Shaping a minibinder against a Chryseobacterium acetyltransferase

The target was an acetyltransferase (GNAT) domain-containing protein from Chryseobacterium, or possibly one domain of it. The site lay mainly on loops and strands near its N-terminus. The binder was a helical miniprotein of 68 residues. All structures and binding effects here were computed, and would need confirming by experiment.

Target sequence: MTFDFQPHLFSDQIILKPLLPDHREELFQQAANPQVWELHPNKDRHERSSFDHFFDQALSSNAALVIIDASSGKVIGTTRFYDYNSIENHVAIGYTFLGKDYWGNGYNKAVKSLMFDYAFTNVDHVVLHIGQSNIRSYRAAEKLGARRVGEDTRSFNGEPPVTNLVYQINKAEWQASGDANSNQ

Starting binder: DRERRARVLGEALLERFLRKYGDKDLDKQEEFFEEIYEEFKRRGLDKLYEPAKEYFREFLKAYLRRKK

Folding the sequences together gives this model.
Amino acid sequence: MTFDFQPHLFSDQIILKPLLPDHREELFQQAANPQVWELHPNKDRHERSSFDHFFDQALSSNAALVIIDASSGKVIGTTRFYDYNSIENHVAIGYTFLGKDYWGNGYNKAVKSLMFDYAFTNVDHVVLHIGQSNIRSYRAAEKLGARRVGEDTRSFNGEPPVTNLVYQINKAEWQASGDANSNQ
Amino acid sequence: DRERRARVLGEALLERFLRKYGDKDLDKQEEFFEEIYEEFKRRGLDKLYEPAKEYFREFLKAYLRRKK
Repeated sequence: MTFDFQPHLFSDQIILKPLLPDHREELFQQAANPQVWELHPNKDRHERSSFDHFFDQALSSNAALVIIDASSGKVIGTTRFYDYNSIENHVAIGYTFLGKDYWGNGYNKAVKSLMFDYAFTNVDHVVLHIGQSNIRSYRAAEKLGARRVGEDTRSFNGEPPVTNLVYQINKAEWQASGDANSNQ
Repeated sequence: DRERRARVLGEALLERFLRKYGDKDLDKQEEFFEEIYEEFKRRGLDKLYEPAKEYFREFLKAYLRRKK
């Protein structure tokens, strides 16, 4: 496998690096606010047991990243690569949240920009699965140049199925957006 | 604020170095930092390069001491 799912990536605003067991408690402090999850299908992820299950799954994926605020050094969220396909040349980005204090001010854009720049050195397309009620997230994806291409309904941990909007952005679309750091 | 940013970057740089090279290829530091310099320049982090490199060295020394 040639795609490294847990790179160390740096920008002015944030650092992305491998999620490690020691990040659990600091990440939970960001997750414990129920407002973070209001538009998310899993509204109980602010609770300890639900969060710990999410965190354990993130660790076992070997593909989760922790989001570090570059100015403070604080753990402010997490994100993950998944559904990598080297034949179809695509990867999905998701399982992303930022602590409530980090909504706005360009943090989501910084995270996605680093991940898109990195992903497009290896794949042609990035896929995003966004909850159909999460207007903040899919508007943000549209601003980054992603296009809605369909819907995907799946069950998670025995829970009722959740329908996600499927967004896609290709390398050319990202480079044309004016947000790409395209030194490839 | 600048000092804290440099410390955070230095720690992450050491983690990246050790993940790529381990602690057996310490002579790869010059090659590594040539790459990092170009990356920092592209990202507007050039003023943090030298202080982050200093923290990398401090943390590397601490890491090697713990392995003994």

On the target, a loop carrying H8, F10, S11 and D12 ran beside a strand bearing I15 and K17, with the A70 to G73 loop and the helical D117 nearby. The binder laid its first helix across this surface, and its second and third helices added contacts. Each mutant was made from the best design so far, the current lead, and compared with it. Swaps always refer to the binder.

The first mutant combined A12F, E15W and R43D, and the predicted outcome for target engagement was a large loss. In the starting binder, A12 had rested on target F10 and I15, while E15 and R43 had formed salt bridges with target K17 and D117. The mutant could not be placed reliably. Two bulky rings might have crowded the interface, and D43 might have repelled D117, but these effects could not be separated.

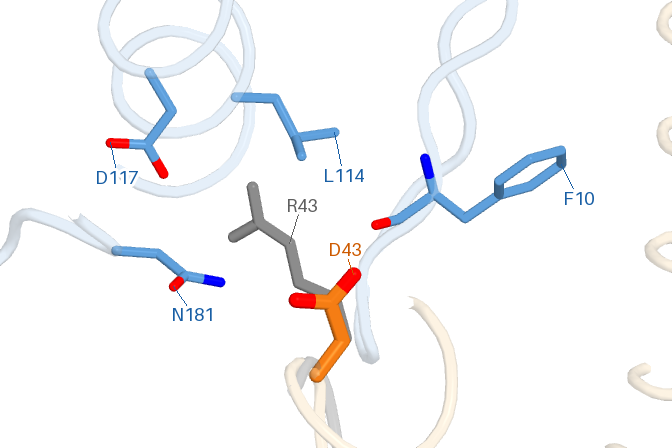
R43D laid onto the earlier pose near target F10, L114 and D117, with the old side chain gray, the new one orange and target residues blue. These views use one predicted model apiece and draw its polar contacts as dashes; only those that persist from model to model count as bonds in the text.

The predicted affinity conferred by R5K and F40L exceeded that of the current lead. In helix 1, lysine kept the arginine's salt bridge and backbone hydrogen bond to target D12, and its contact with target S71. In helix 2, leucine replaced phenylalanine against target F10. Binder R43 gained a hydrogen bond to the F10 backbone, while helix 1 shed some packing. Both swaps preserved the chemistry of their positions, and both were carried forward.

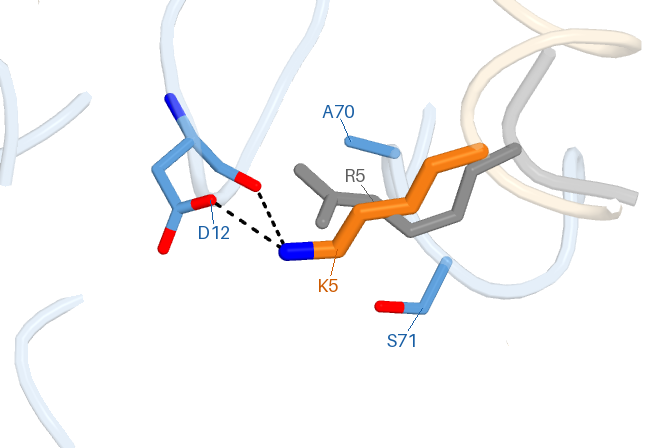
R5K beside target D12, A70 and S71.

L40Q was predicted to destabilize the complex greatly. Leucine had lain against the ring of target F10, which glutamine only grazed, and binder R43 lost its hydrogen bond to that residue's backbone. A polar amide was probably a poor cover for an aromatic surface.

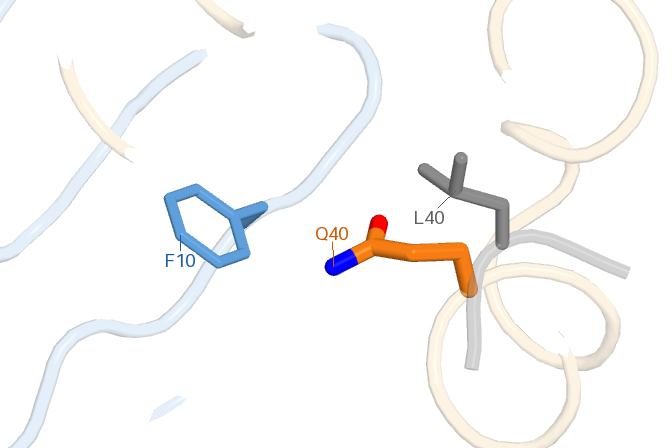
L40Q beside target F10.

Against the current lead, R43F was much weaker in the prediction. The new ring, in helix 2, touched target F10, S11 and N183, but gave up the salt bridge to D117 and the hydrogen bond to the F10 backbone. Binder L45 also lost contact with target S11. A rigid, nonpolar ring seemed ill suited to this partly polar patch.

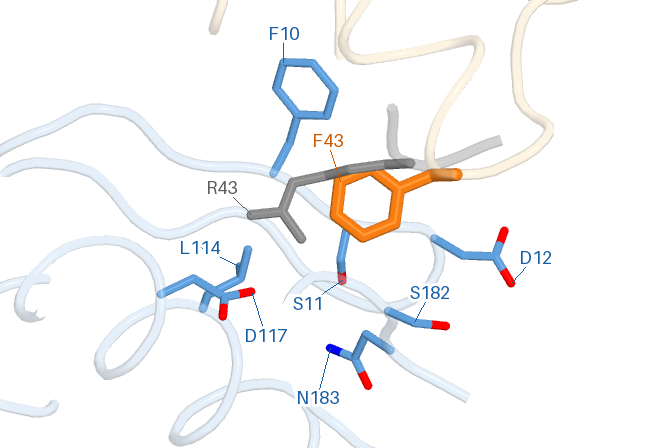
R43F among target F10, S11, D117 and N183.

For L45Y, the computed outcome was a large loss of engagement. Leucine, in helix 3, had sat against target S11 and D12, and with tyrosine no dependable binding arrangement emerged. The larger side chain may not have fitted so close to the loop.

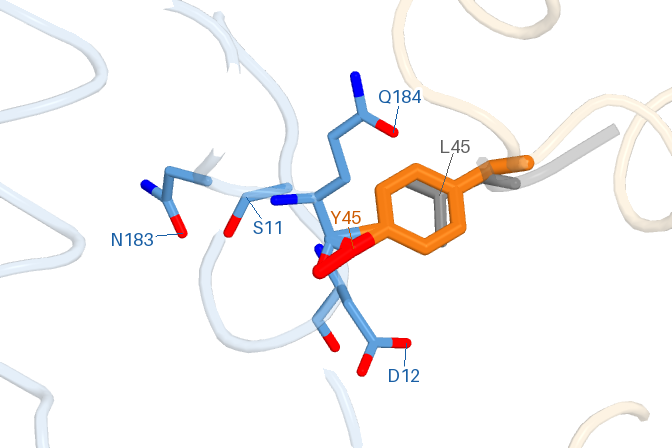
L45Y near target S11 and D12.

The affinity expected from E15M trailed that of the current lead by a wide margin. Glutamate had leaned on target H8 and paired with target K17, whereas the methionine mutant had no credible docked position. Methionine offered similar reach without charge, so this lone swap suggested that the ion pair mattered.

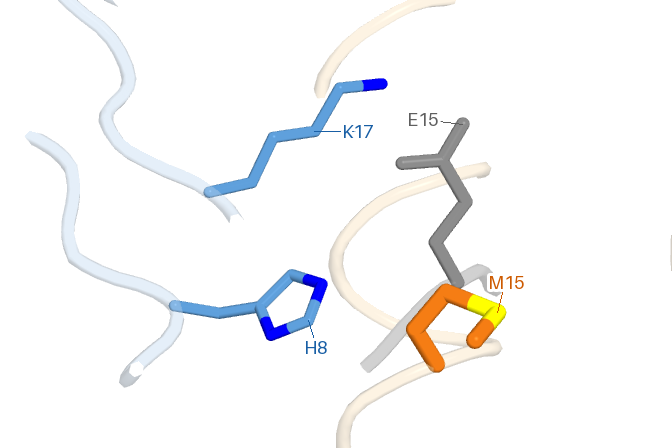
E15M beside target H8 and K17.

Together, K5R, L9I and L45K were predicted to make the complex far less stable. The original residues had contacted target D12 and S71, F10, and S11 and D12, respectively, and the mutant's placement was uncertain. Arginine had already worked at position 5 in the starting binder, so suspicion fell on the branching at 9 or the charge at 45, though neither was tested alone.

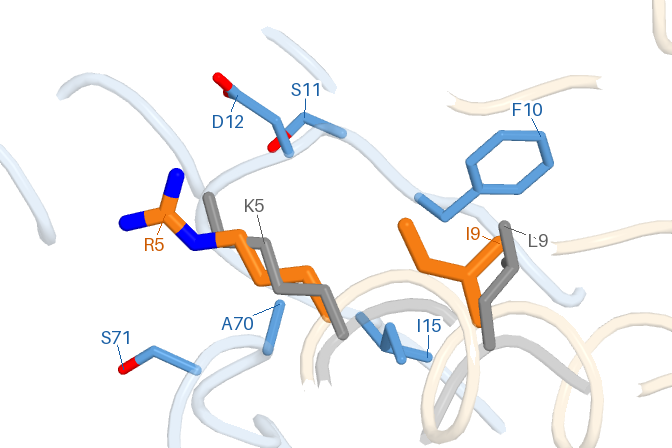
K5R and L9I near target F10, D12, I15 and S71.

R4Q with E39K came out much weaker than the current lead in the model. Binder R4 had only brushed target S71, and E39, in helix 2, had lain against target F10. Those modest contacts did not explain why no trustworthy complex was found.

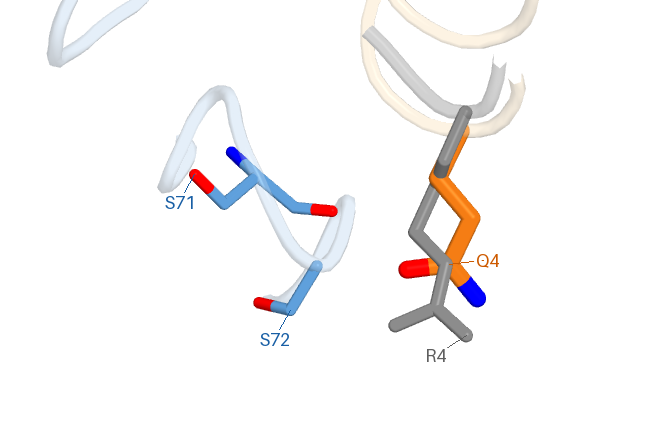
R4Q near target S71 and S72.

The predicted result of L9Q and R43E was a large loss in engagement, with no well-defined complex. Binder L9 had covered part of target F10, and R43 had paired with target D117. The swaps would have put an amide against the ring and an acid near another acid, and either could have been costly.

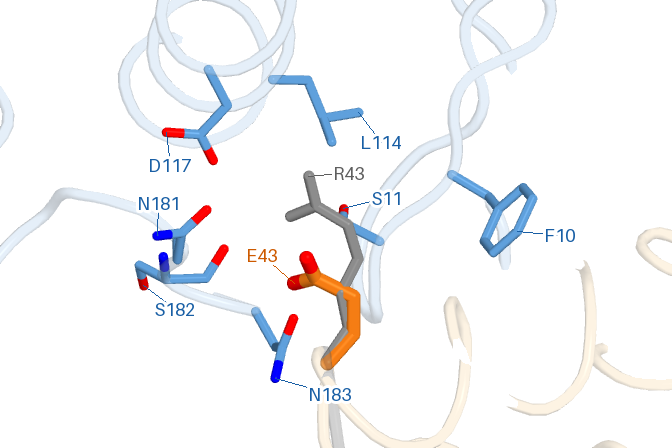
R43E laid onto the earlier pose near target F10, S11 and D117.

With L9A and E15R, predicted affinity fell far below that of the current lead, and the binder found no convincing position. Alanine would have offered target F10 less surface than leucine, while arginine would have faced target K17 with a like charge. The second idea agreed with E15M, but the blame could not be divided.

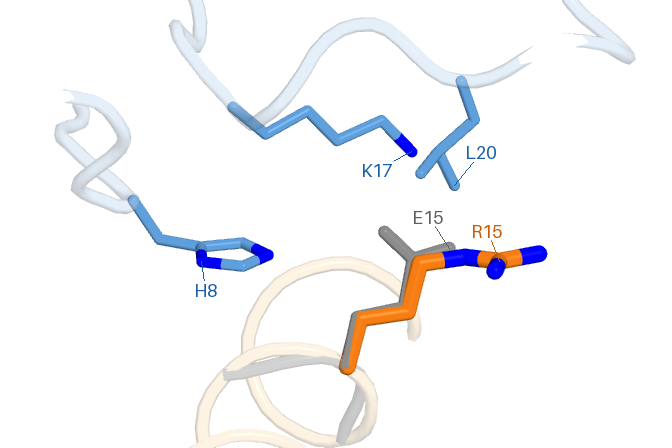
E15R laid onto the earlier pose near target H8, K17 and L20.

K5I and L40Y were computed to destabilize the complex severely, leaving its geometry unresolved. Isoleucine could not reproduce the lysine's salt bridge and side-chain hydrogen bonding at target D12. Tyrosine brought a hydroxyl to the nonpolar contact with target F10. Either change, or both, might have been responsible.

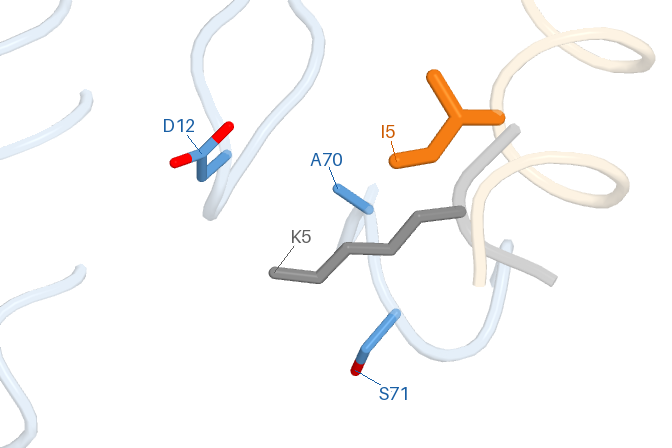
K5I beside target D12, A70 and S71.

L40F and the current lead were about equivalent in predicted strength. The restored phenylalanine met target F10 as leucine had. Binder L9 and A12 regained some packing, while R43 lost its hydrogen bond to the F10 backbone. This mutant differed from the starting binder only by R5K, which suggested that lysine had supplied most of the earlier gain. L40 was kept.

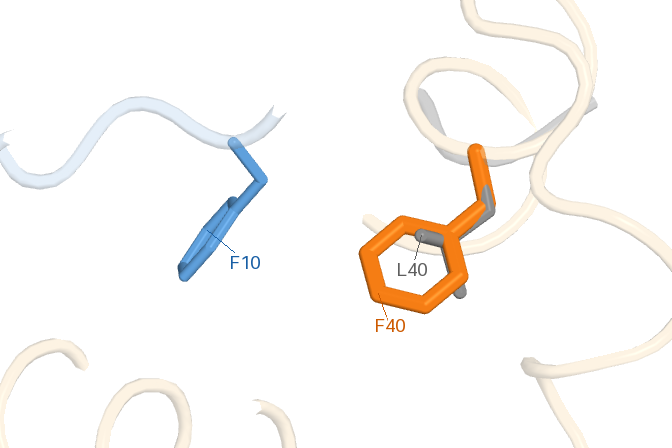
L40F beside target F10.

The modelled outcome of L45I was improved engagement. Isoleucine touched target S11 and D12 just as leucine had, and binder R43 lost its hydrogen bond to the target F10 backbone, so the contacts did not explain the gain. A differently branched side chain of the same size may have fitted the loop better. I45 was carried forward.

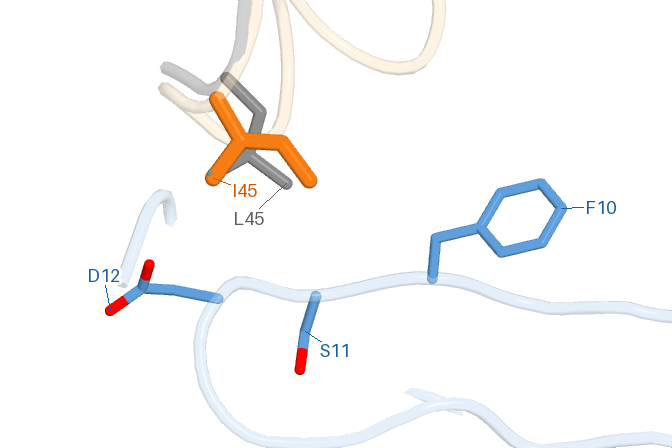
L45I beside target F10, S11 and D12.

The predicted affinity from R16K, R43Q and G44R surpassed that of the current lead. In helix 1, lysine kept the hydrogen bond to the backbone of target H8 and the packing on H8 and F10. Q43 gave up the salt bridge to target D117 and a hydrogen bond to target S182, and only skimmed the surface. R44, in a loop, had no lasting target contact, but binder I45 now reached target F10. No swap could be credited individually, although the D117 bridge was evidently dispensable in this combination. All three were carried forward.

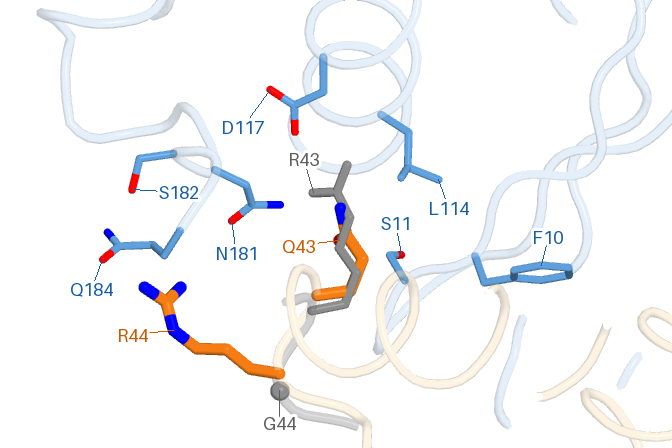
R43Q and G44R near target F10, S11, L114 and D117.

L9F left the predicted stability of the complex about unchanged. The ring kept leucine's contact with target F10 and extended to target I15. Binder A12 gained packing on F10, but K16 and E39 lost theirs, so the gains and losses may have cancelled. L9 stayed.

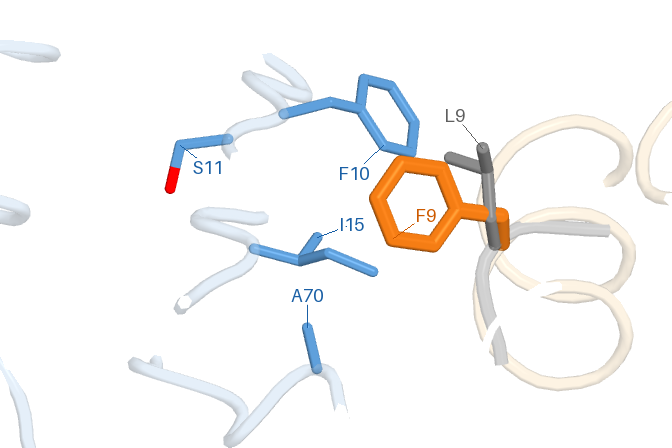
L9F beside target F10 and I15.

Compared with the current lead, D25N was predicted to bind about equally well. Neither residue in this binder loop made a steady contact with the target, which probably explained why removing the charge mattered little. The swap was not kept.

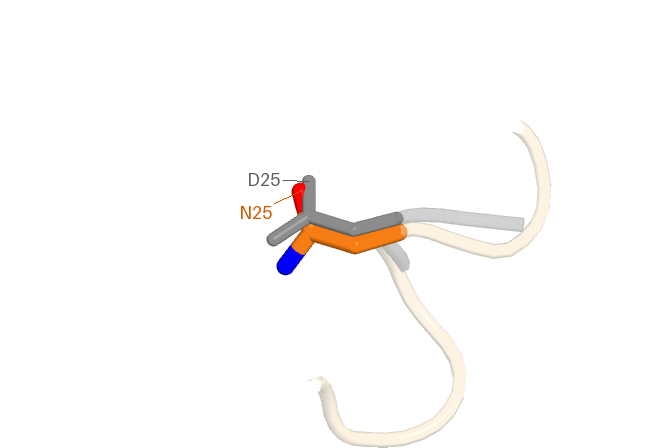
D25N, with no target residue close enough to be drawn.

For E15S, K16D and Q43E, the expected outcome was a large loss of engagement, and no reliable complex was obtained. The swaps removed the partner of target K17, replaced the hydrogen-bond donor to the backbone of target H8 with a short acid, and set another acid near target D117. Each was a plausible cause.

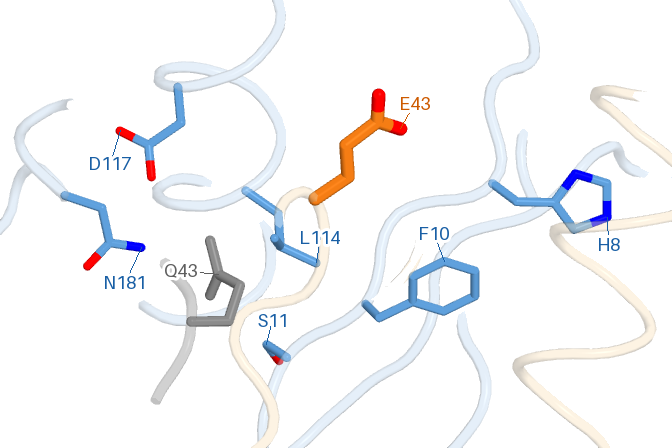
Q43E laid onto the earlier pose near target F10, S11 and D117.

The computed affinity with R19M roughly equalled that of the current lead. In helix 1, arginine had formed a salt bridge with target D4 and a hydrogen bond to the backbone of target Q6. Methionine lost both, but kept the contact with target P18 and added L20, while binder E15 gained a hydrogen bond to target H8. These new contacts may have compensated. R19 was retained.

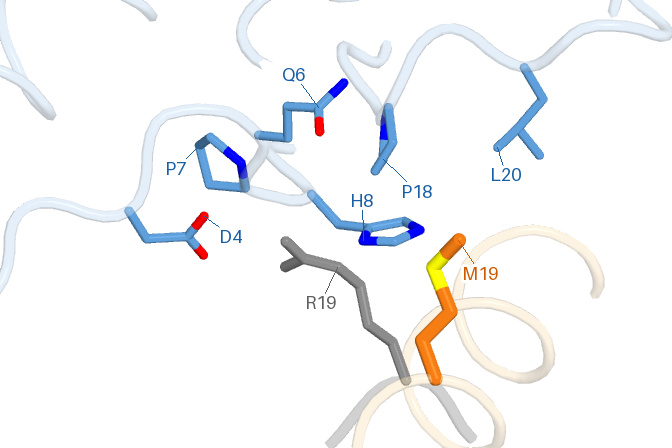
R19M near target D4, Q6, P18 and L20.

The best design overall carried R5K, R16K, F40L, R43Q, G44R and L45I. It was predicted to bind far better than the starting binder, with a confidently modelled interface.

Final binder: DRERKARVLGEALLEKFLRKYGDKDLDKQEEFFEEIYEELKRQRIDKLYEPAKEYFREFLKAYLRRKK

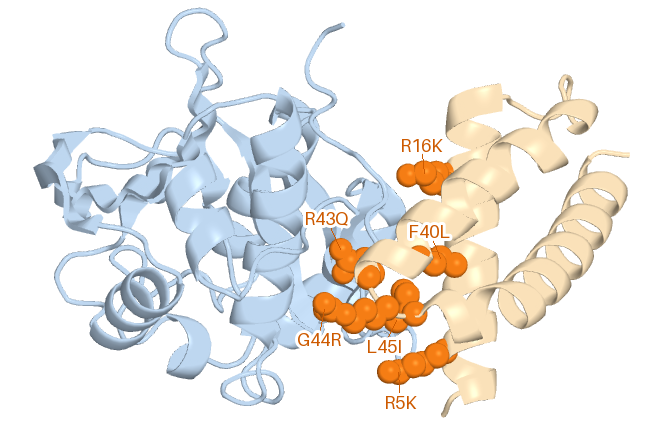
The whole final complex, with the target pale blue, the binder pale orange and side chains that differ from the start as orange spheres.

The predictions favored a binder that surrounded target F10 with nonpolar side chains, supplied by binder L9, L13, L40 and I45. Leucine or phenylalanine served at 9 and 40, and isoleucine did best at 45. Around this core they favored lysine at 5 for target D12, glutamate at 15 for target K17, and lysine or arginine at 16 for the backbone of target H8. Position 19 accepted arginine or methionine, and 43 accepted arginine or, alongside R16K and G44R, glutamine.

The clearest things to avoid, each predicted to be costly on its own, were glutamine at 40, phenylalanine at 43, tyrosine at 45 and loss of the charge at 15. Acids at 43 and small or polar residues at 9 also appeared disfavored, although they were only tried in combination with other swaps.